User: How does a binder cover a surface where oily side chains sit among charged ones, when stripping water from a charge is costly? The target is a bacterial EVE domain-containing protein, and the binder is a helical minibinder of 67 residues.

Target: MMQRYWVCNAAQEHVHIVQKKGYTQVNMGPREPLAKMNVGDWILYYSPTIYFEEACESCQQFTGIASVTDTRIYPQGNRQPDHWRRNVEFFECTPHHPSEFIGKVSFLPKDTDWKKILQKPIFEISREDFAIIAQKILIPNQSKVLLY

Starting binder: MSRRERRSRREFEALADQAYEAKRAGDRERYAALIAELARVPLSEETFDSLEDDLTIEDFGKIRRLR

In silico complex, binder last:
């Protein structure tokens, strides 16, 4: 079984909401990115801002790690029928700035505009790049989940 | 849920529909006013949390902050 690893852009308050409820939703709610995931895939959240619609990038940190737990892709509800969700399990981590990883992971090379890279709504990364970040940001009692 | 809270929930839902329409119309002032009104509707935390599915996650977060 081939696991895939994703980086997903979301305000920190978005991450807190989905973490409390146990699902993932890409910004604007598209179904297609969720359909590319497999159960057991990992999602690393990057938050440019703390709150929605801020003029300044008040956060600029990796703020969450989740693993996809369910095959279902389901609409949010009747009032939001074009916003899609998929269930995940979140793991406790601490926020870390991307500068800690520049030149250490392939998607953040030296002398690049890392803000432009991380503004993508969602993109795939390698297992090795995910492991480097996750091992540093997961709290110690949860880093063992990376071994399988 | 009490009769008063059922009435507040219906008020919230009606305002949420109006906020959605204002957002689609690009009416920024009306949208901001409706978000502020939504934050003032007297709902328990449990009832408010149950309404998350009725809003975009962005609107839900904005209203929660203002409550």
């Amino acid at each position: 079984m081939m696991q895939r690893y994703w980086v997903c852009n979301a305000a920190q308050e978005h991450v807190h909401i989905v973490q409390k409820k146990g699902y993932t939703q890409v910004n604007m709610g598209p179904r297609e990115p969720l359909a590319k995931m497999n159960v057991g895939d990992w999602i690393l959240y990057y938050s440019p801002t703390i709150y929605f619609e801020e003029a300044c990038e008040s956060c600029q940190q990796f703020t969450g790690i989740a693993s996809v737990t369910d095959t279902r892709i389901y609409p949010q509800g009747n009032r939001q029928p074009d916003h899609w969700r998929r269930n995940v399990e979140f793991f406790e981590c601490t926020p870390h700035h991307p500068s800690e990883f520049i030149g250490k992971v392939s998607f953040l090379p030296k002398d690049t505009d890392w803000k432009k890279i991380l503004q993508k709504p969602i993109f795939e990364i390698s297992r090795e790049d995910f492991a480097i970040i996750a091992q540093k940001i997961l709290i110690p009692n949860q880093s063992k989940v990376l071994l399988y | 849920m009490s009769r008063r809270e059922r009435r507040s929930r219906r008020e919230f839902e009606a305002l949420a529909d109006q906020a959605y329409e204002a957002k689609r119309a690009g009416d920024r002032e009306r949208y901001a006013a409706l978000i502020a009104e939504l934050a003032r509707v007297p709902l328990s935390e449990e009832t408010f949390d149950s309404l998350e599915d009725d809003l975009t996650i962005e609107d839900f977060g904005k209203i929660r902050r203002l409550r």

Model: The site offers I17, Y23, Y51 and F52 for packing, amid basic K20, K21, R79 and R85 and acidic E13 and E53. All structures and outcomes here are predictions, with no measured affinities behind them.

User: Would the binder swaps D54→T, L55→I and F60→P together leave binding unaffected?

Model: No, predicted binding drops sharply, with no reliable pose. D54 in helix 3 loses the charge that pairs with target R79, while loop residue L55 normally makes a backbone hydrogen bond to target Q76. Proline may distort helix 4, where F60 rests on target I17, but the three effects cannot be separated.

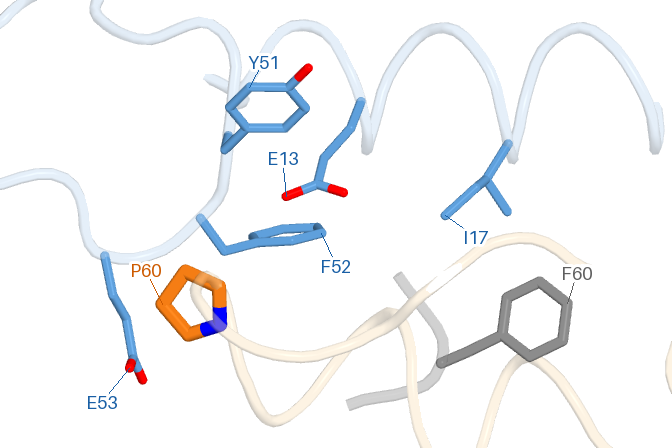
F60→P laid onto the earlier pose near target I17, Y51 and F52, with the old side chain gray, the new one orange and target residues blue. Each close-up shows one of several predicted models, with close polar atoms joined by dashes; some don't hold up in repeat predictions, and the text doesn't count them.

User: What is your verdict on D17→Q, E58→Q and R65→F: help, hindrance or neither?

Model: A large predicted hindrance, leaving the placement uncertain. Neutralizing E58 could ease repulsion from target E53, but the other swaps remove salt bridges: D17, in helix 1, with target R79, and R65, in helix 4, with target E13.

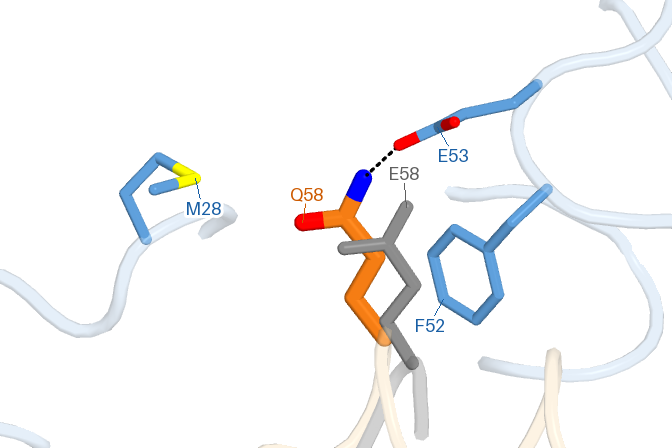
E58→Q near target M28, F52 and E53.

User: Which binds more tightly, the starting design or a variant with Y20→V, L55→I and I63→V?

Model: The variant is predicted to, and becomes the best design so far. V20 grazes target Q80, I55 keeps the backbone bond to target Q76, and position 63 makes no lasting contact either way. Binder D54 even loses a backbone bond to target Q80, so the contacts don't explain the gain.

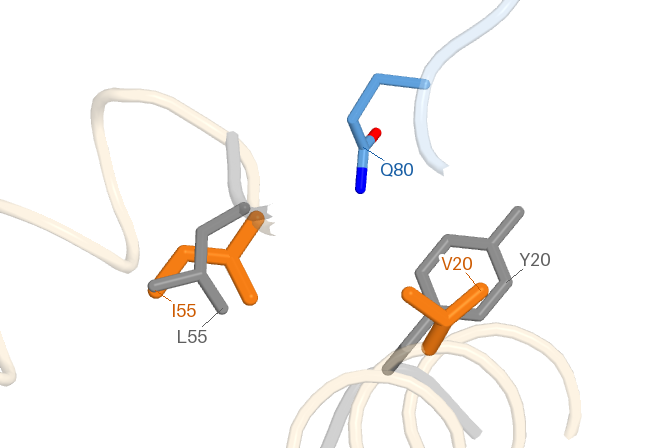
L55→I and Y20→V, with target Q80.

User: Building on that, would D17→Q alone mature affinity?

Model: No, it erodes predicted affinity. Glutamine still lies against target R79 but cannot form the salt bridge, suggesting that the negative charge matters.

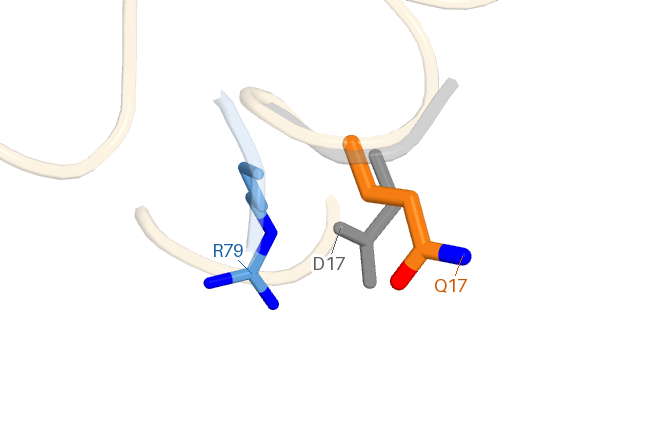
D17→Q beside target R79.

User: Should I prioritize binder E13→D?

Model: No, predicted binding falls steeply, and no dependable pose emerges. This helix 1 glutamate packs against target R79. Aspartate keeps the charge but is one carbon shorter and less favorable in helices, so reach or helix stability may be responsible.

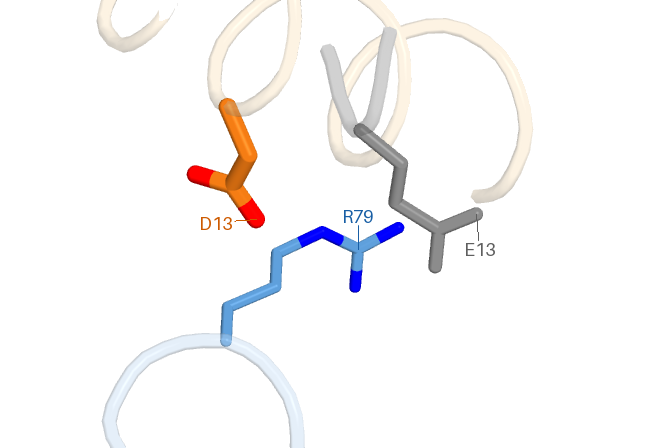
E13→D laid onto the earlier pose beside target R79.

User: How does reverting I55→L alter recognition of the target?

Model: Predicted recognition is essentially unchanged, despite a few added contacts nearby, and I55 stays. Both residues bond to target Q76 through the backbone, which may explain the tolerance. The earlier gain therefore probably comes from V20, V63 or both.

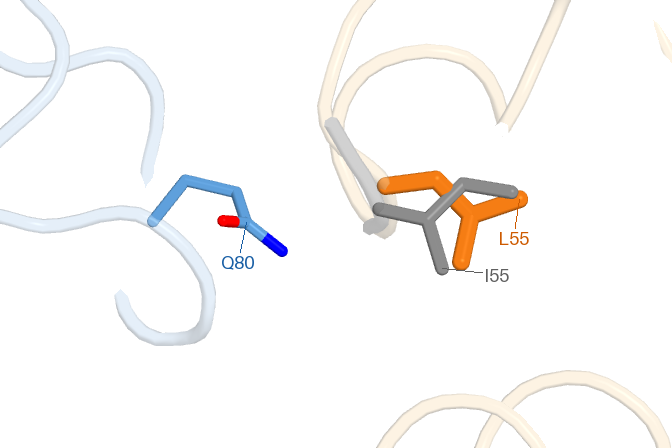
I55→L near target Q80.

User: Would T47→Y, E52→P and I57→L leave binding as it is?

Model: No, modelled binding falls heavily, without a settled pose. T47 has no steady contact, and I57 packs on target H14, I17 and F52. E52 packs on target I17, K21 and Y23, hydrogen-bonds to Y23 and pairs with R85. Proline would forfeit those polar bonds and could kink helix 3, though it isn't tested alone.

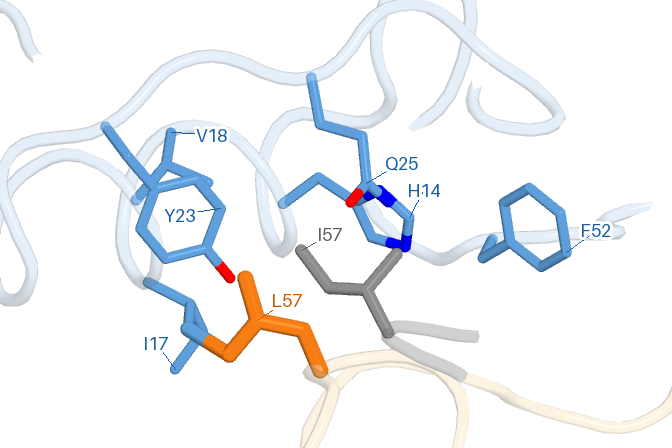
I57→L among target H14, I17, Y23 and F52.

User: Do D17→R, E52→A and E58→D help or hinder?

Model: They greatly hinder predicted binding. R17 puts a positive charge by target R79, and A52 only brushes target K21 and Q76, losing the bonds to Y23 and R85. D58 still packs on target F52 but sits near acidic target E53. Each could contribute.

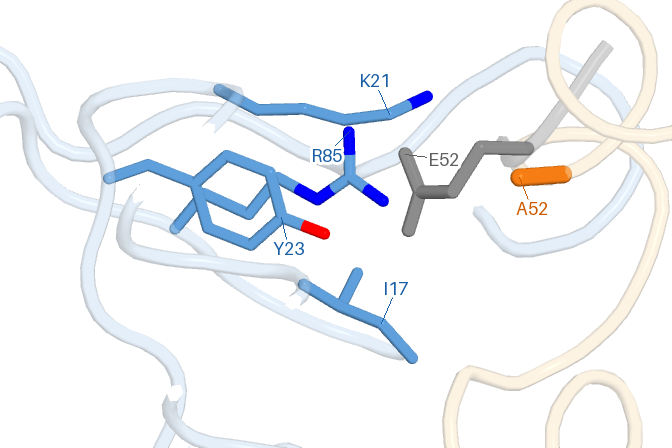
E52→A near target I17, K21, Y23 and R85.

User: Which binds more tightly, the best design so far or one with D17→E, D53→S and I57→V?

Model: The best design so far, by a wide predicted margin. E17 keeps the bridge to target R79, and V57 touches more of the hydrophobic patch. However, S53 loses aspartate's backbone bond to target Q76, E52 its bond to target Y23, and K62 its bridge to target E53. The interface seems to shift, with no single swap clearly responsible.

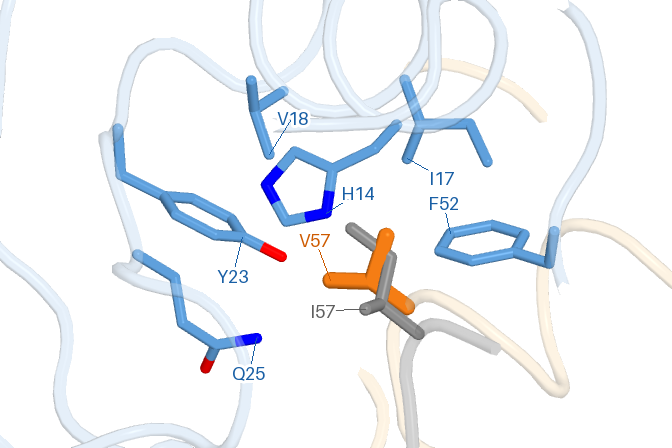
I57→V among target H14, I17, V18, Y23 and F52.

User: Are E52→L, D53→E and I55→E affinity-maturing together?

Model: No, computed affinity falls sharply and the docking becomes uncertain. Leucine cannot replace glutamate's bonds to target Y23 and R85. The other swaps alter residues whose backbones hold target Q76, so they may share the blame.

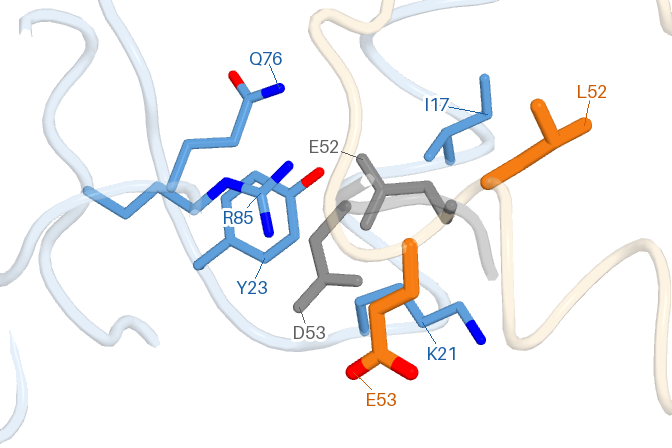
D53→E and E52→L near target Y23, Q76 and R85.

User: Is R65→F alone worth prioritizing?

Model: No, expected binding is much weaker. Phenylalanine packs on target Y51 as arginine does, but gives up the salt bridge to target E13. An aromatic ring apparently cannot stand in for a positive charge here.

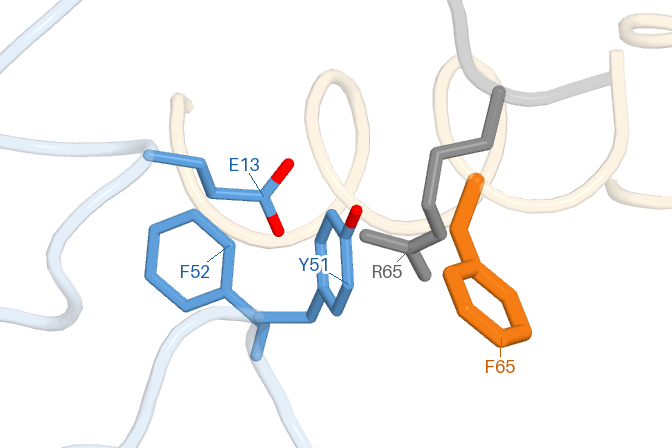
R65→F near target E13, Y51 and F52.

User: What does E52→G do to recognition?

Model: Predicted recognition worsens greatly. Only a faint touch on target K21 remains, while the packing on I17 and the bonds to Y23 and R85 disappear. Glycine may also loosen helix 3.

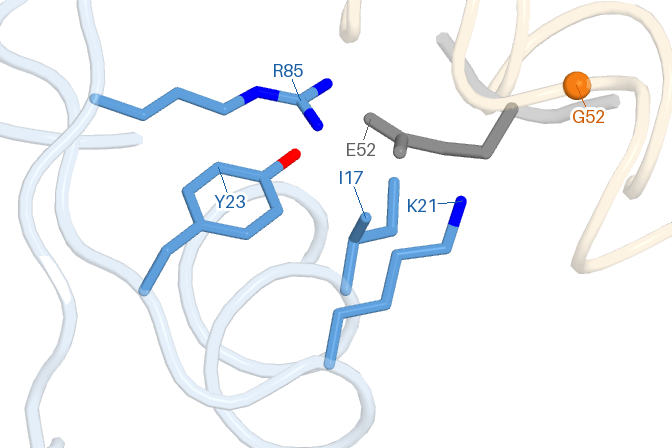
E52→G near target I17, K21, Y23 and R85.

User: Would E52→M leave binding unaffected?

Model: No, predicted binding drops steeply, with no trustworthy pose. Methionine is long and suits helices, but lacks a carboxylate for target Y23 and R85. That suggests bulk and helix preference are not enough here.

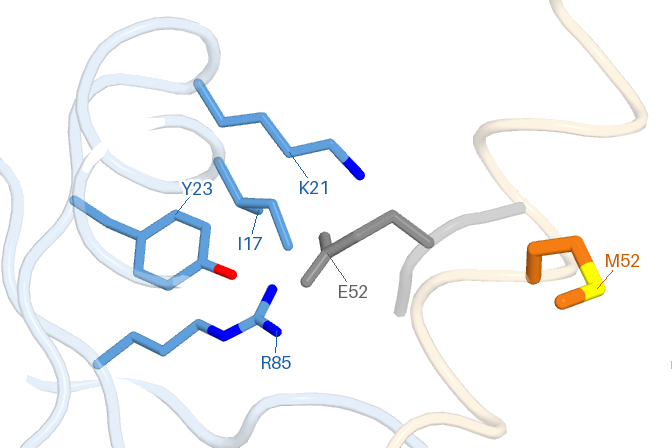
E52→M near target I17, K21, Y23 and R85.

User: And your verdict on I57→Y?

Model: A major hindrance in the prediction. Tyrosine keeps touching target H14 but leaves I17 and F52, reaching toward Q25 and V26 and hydrogen-bonding to N27. The ring is probably too large for isoleucine's place, and the new bonds don't appear to compensate.

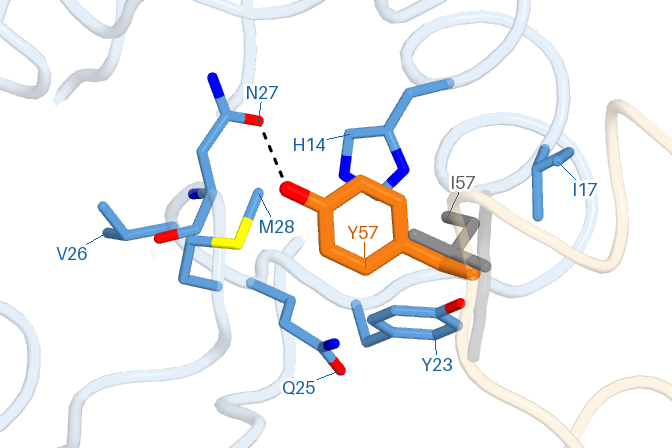
I57→Y among target H14, I17, Q25, V26 and N27.

User: How does a variant with A16→L, E52→R and E58→L compare with the best design so far?

Model: It is predicted to bind far less well, and finds no convincing pose. A16 only skims target R79, and E58 packs on target F52. Arginine at 52 would face target R85 and K21, making repulsion plausible, though the leucines could also contribute.

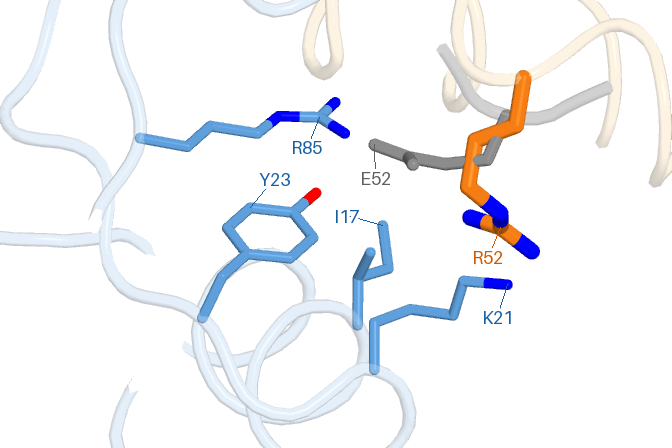
E52→R near target I17, K21, Y23 and R85.

User: Would D54→E mature affinity?

Model: Yes, predicted affinity rises, making this the best design so far. Glutamate keeps the salt bridge to target R79, though it loses aspartate's packing there. Its extra reach or stronger helix preference may help, but the contacts alone don't show why.

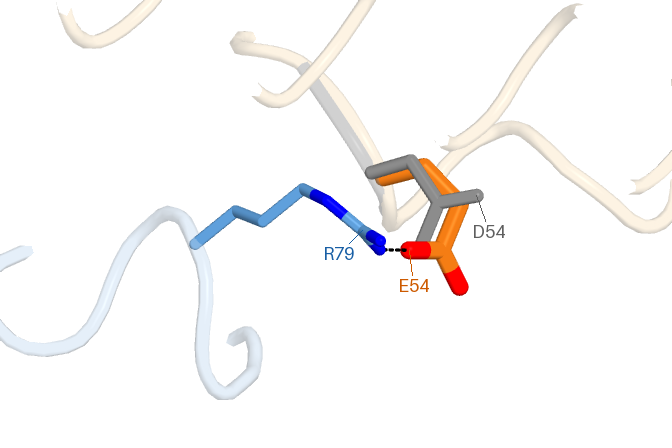
D54→E beside target R79.

User: Should I prioritize S8→G on top of that?

Model: There is no particular reason to, as predicted binding is about the same. Neither residue makes steady contact with the target from this part of helix 1, and S8 stays.

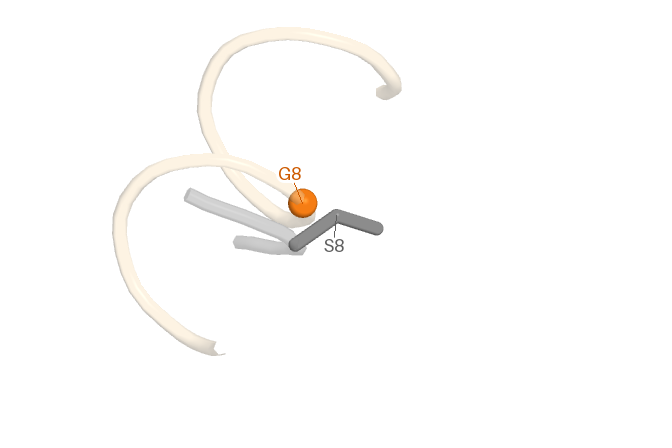
S8→G, with no target residue close enough to draw.

User: How do binder E13→I, D53→R and E58→D alter recognition?

Model: Modelled recognition worsens severely, leaving no credible pose. The swaps replace the glutamate against target R79, put a positive charge where D53 bonds to target Q76 near R85, and shorten the side chain on target F52. Repulsion and lost packing are both possible causes.

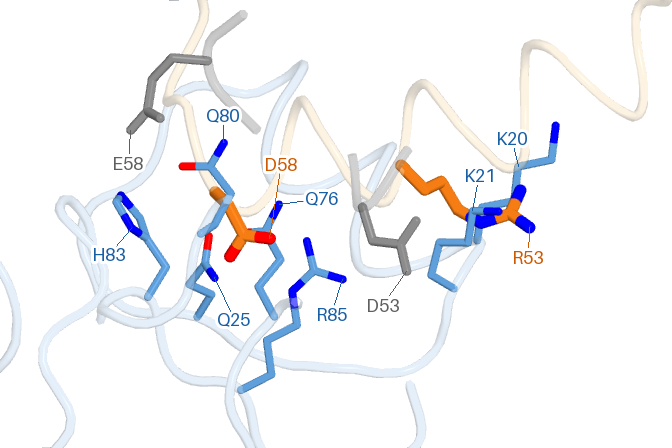
E58→D and D53→R laid onto the earlier pose, with target residues including Q76, H83 and R85.

User: Which design is best overall, and what does this target want?

Model: The design carrying Y20→V, L55→I, I63→V and D54→E is predicted to bind far better than the start, with a confidently modelled interface.

Final binder: MSRRERRSRREFEALADQAVEAKRAGDRERYAALIAELARVPLSEETFDSLEDEITIEDFGKVRRLR

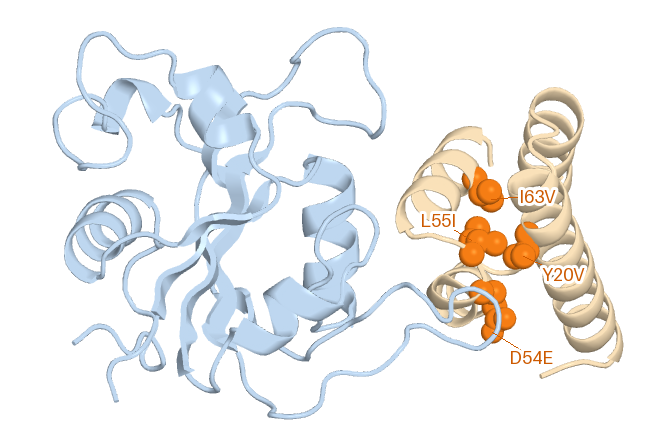
The final complex, with the target pale blue, the binder pale orange and the side chains that differ from the start as orange spheres.

The predictions favor acidic binder residues facing the target's basic side chains. E52 has the strongest support, joining target Y23 and R85, and every variant replacing it fares much worse. Target R79 is best served by an acid at binder 17 and glutamates at 13 and 54. Binder D49 pairs with target K20, though it is never varied.

Binder 53 and 55 hold target Q76 through their backbones, with isoleucine or leucine suiting 55. In helix 4, the models favor compact, hydrophobic I57 against target H14, I17 and F52, flanked by E58 and F60. K62 pairs with target E53, and arginine is preferred at 65 against target Y51, although its bridge to target E13 is absent from the final model.

The predictions argue against neutralizing binder 17 or 52, shortening 13, and putting tyrosine at 57 or phenylalanine at 65. Prolines in the contacting helices and positive charges facing target R79 or R85 also look unfavorable, though that evidence comes only from combined swaps.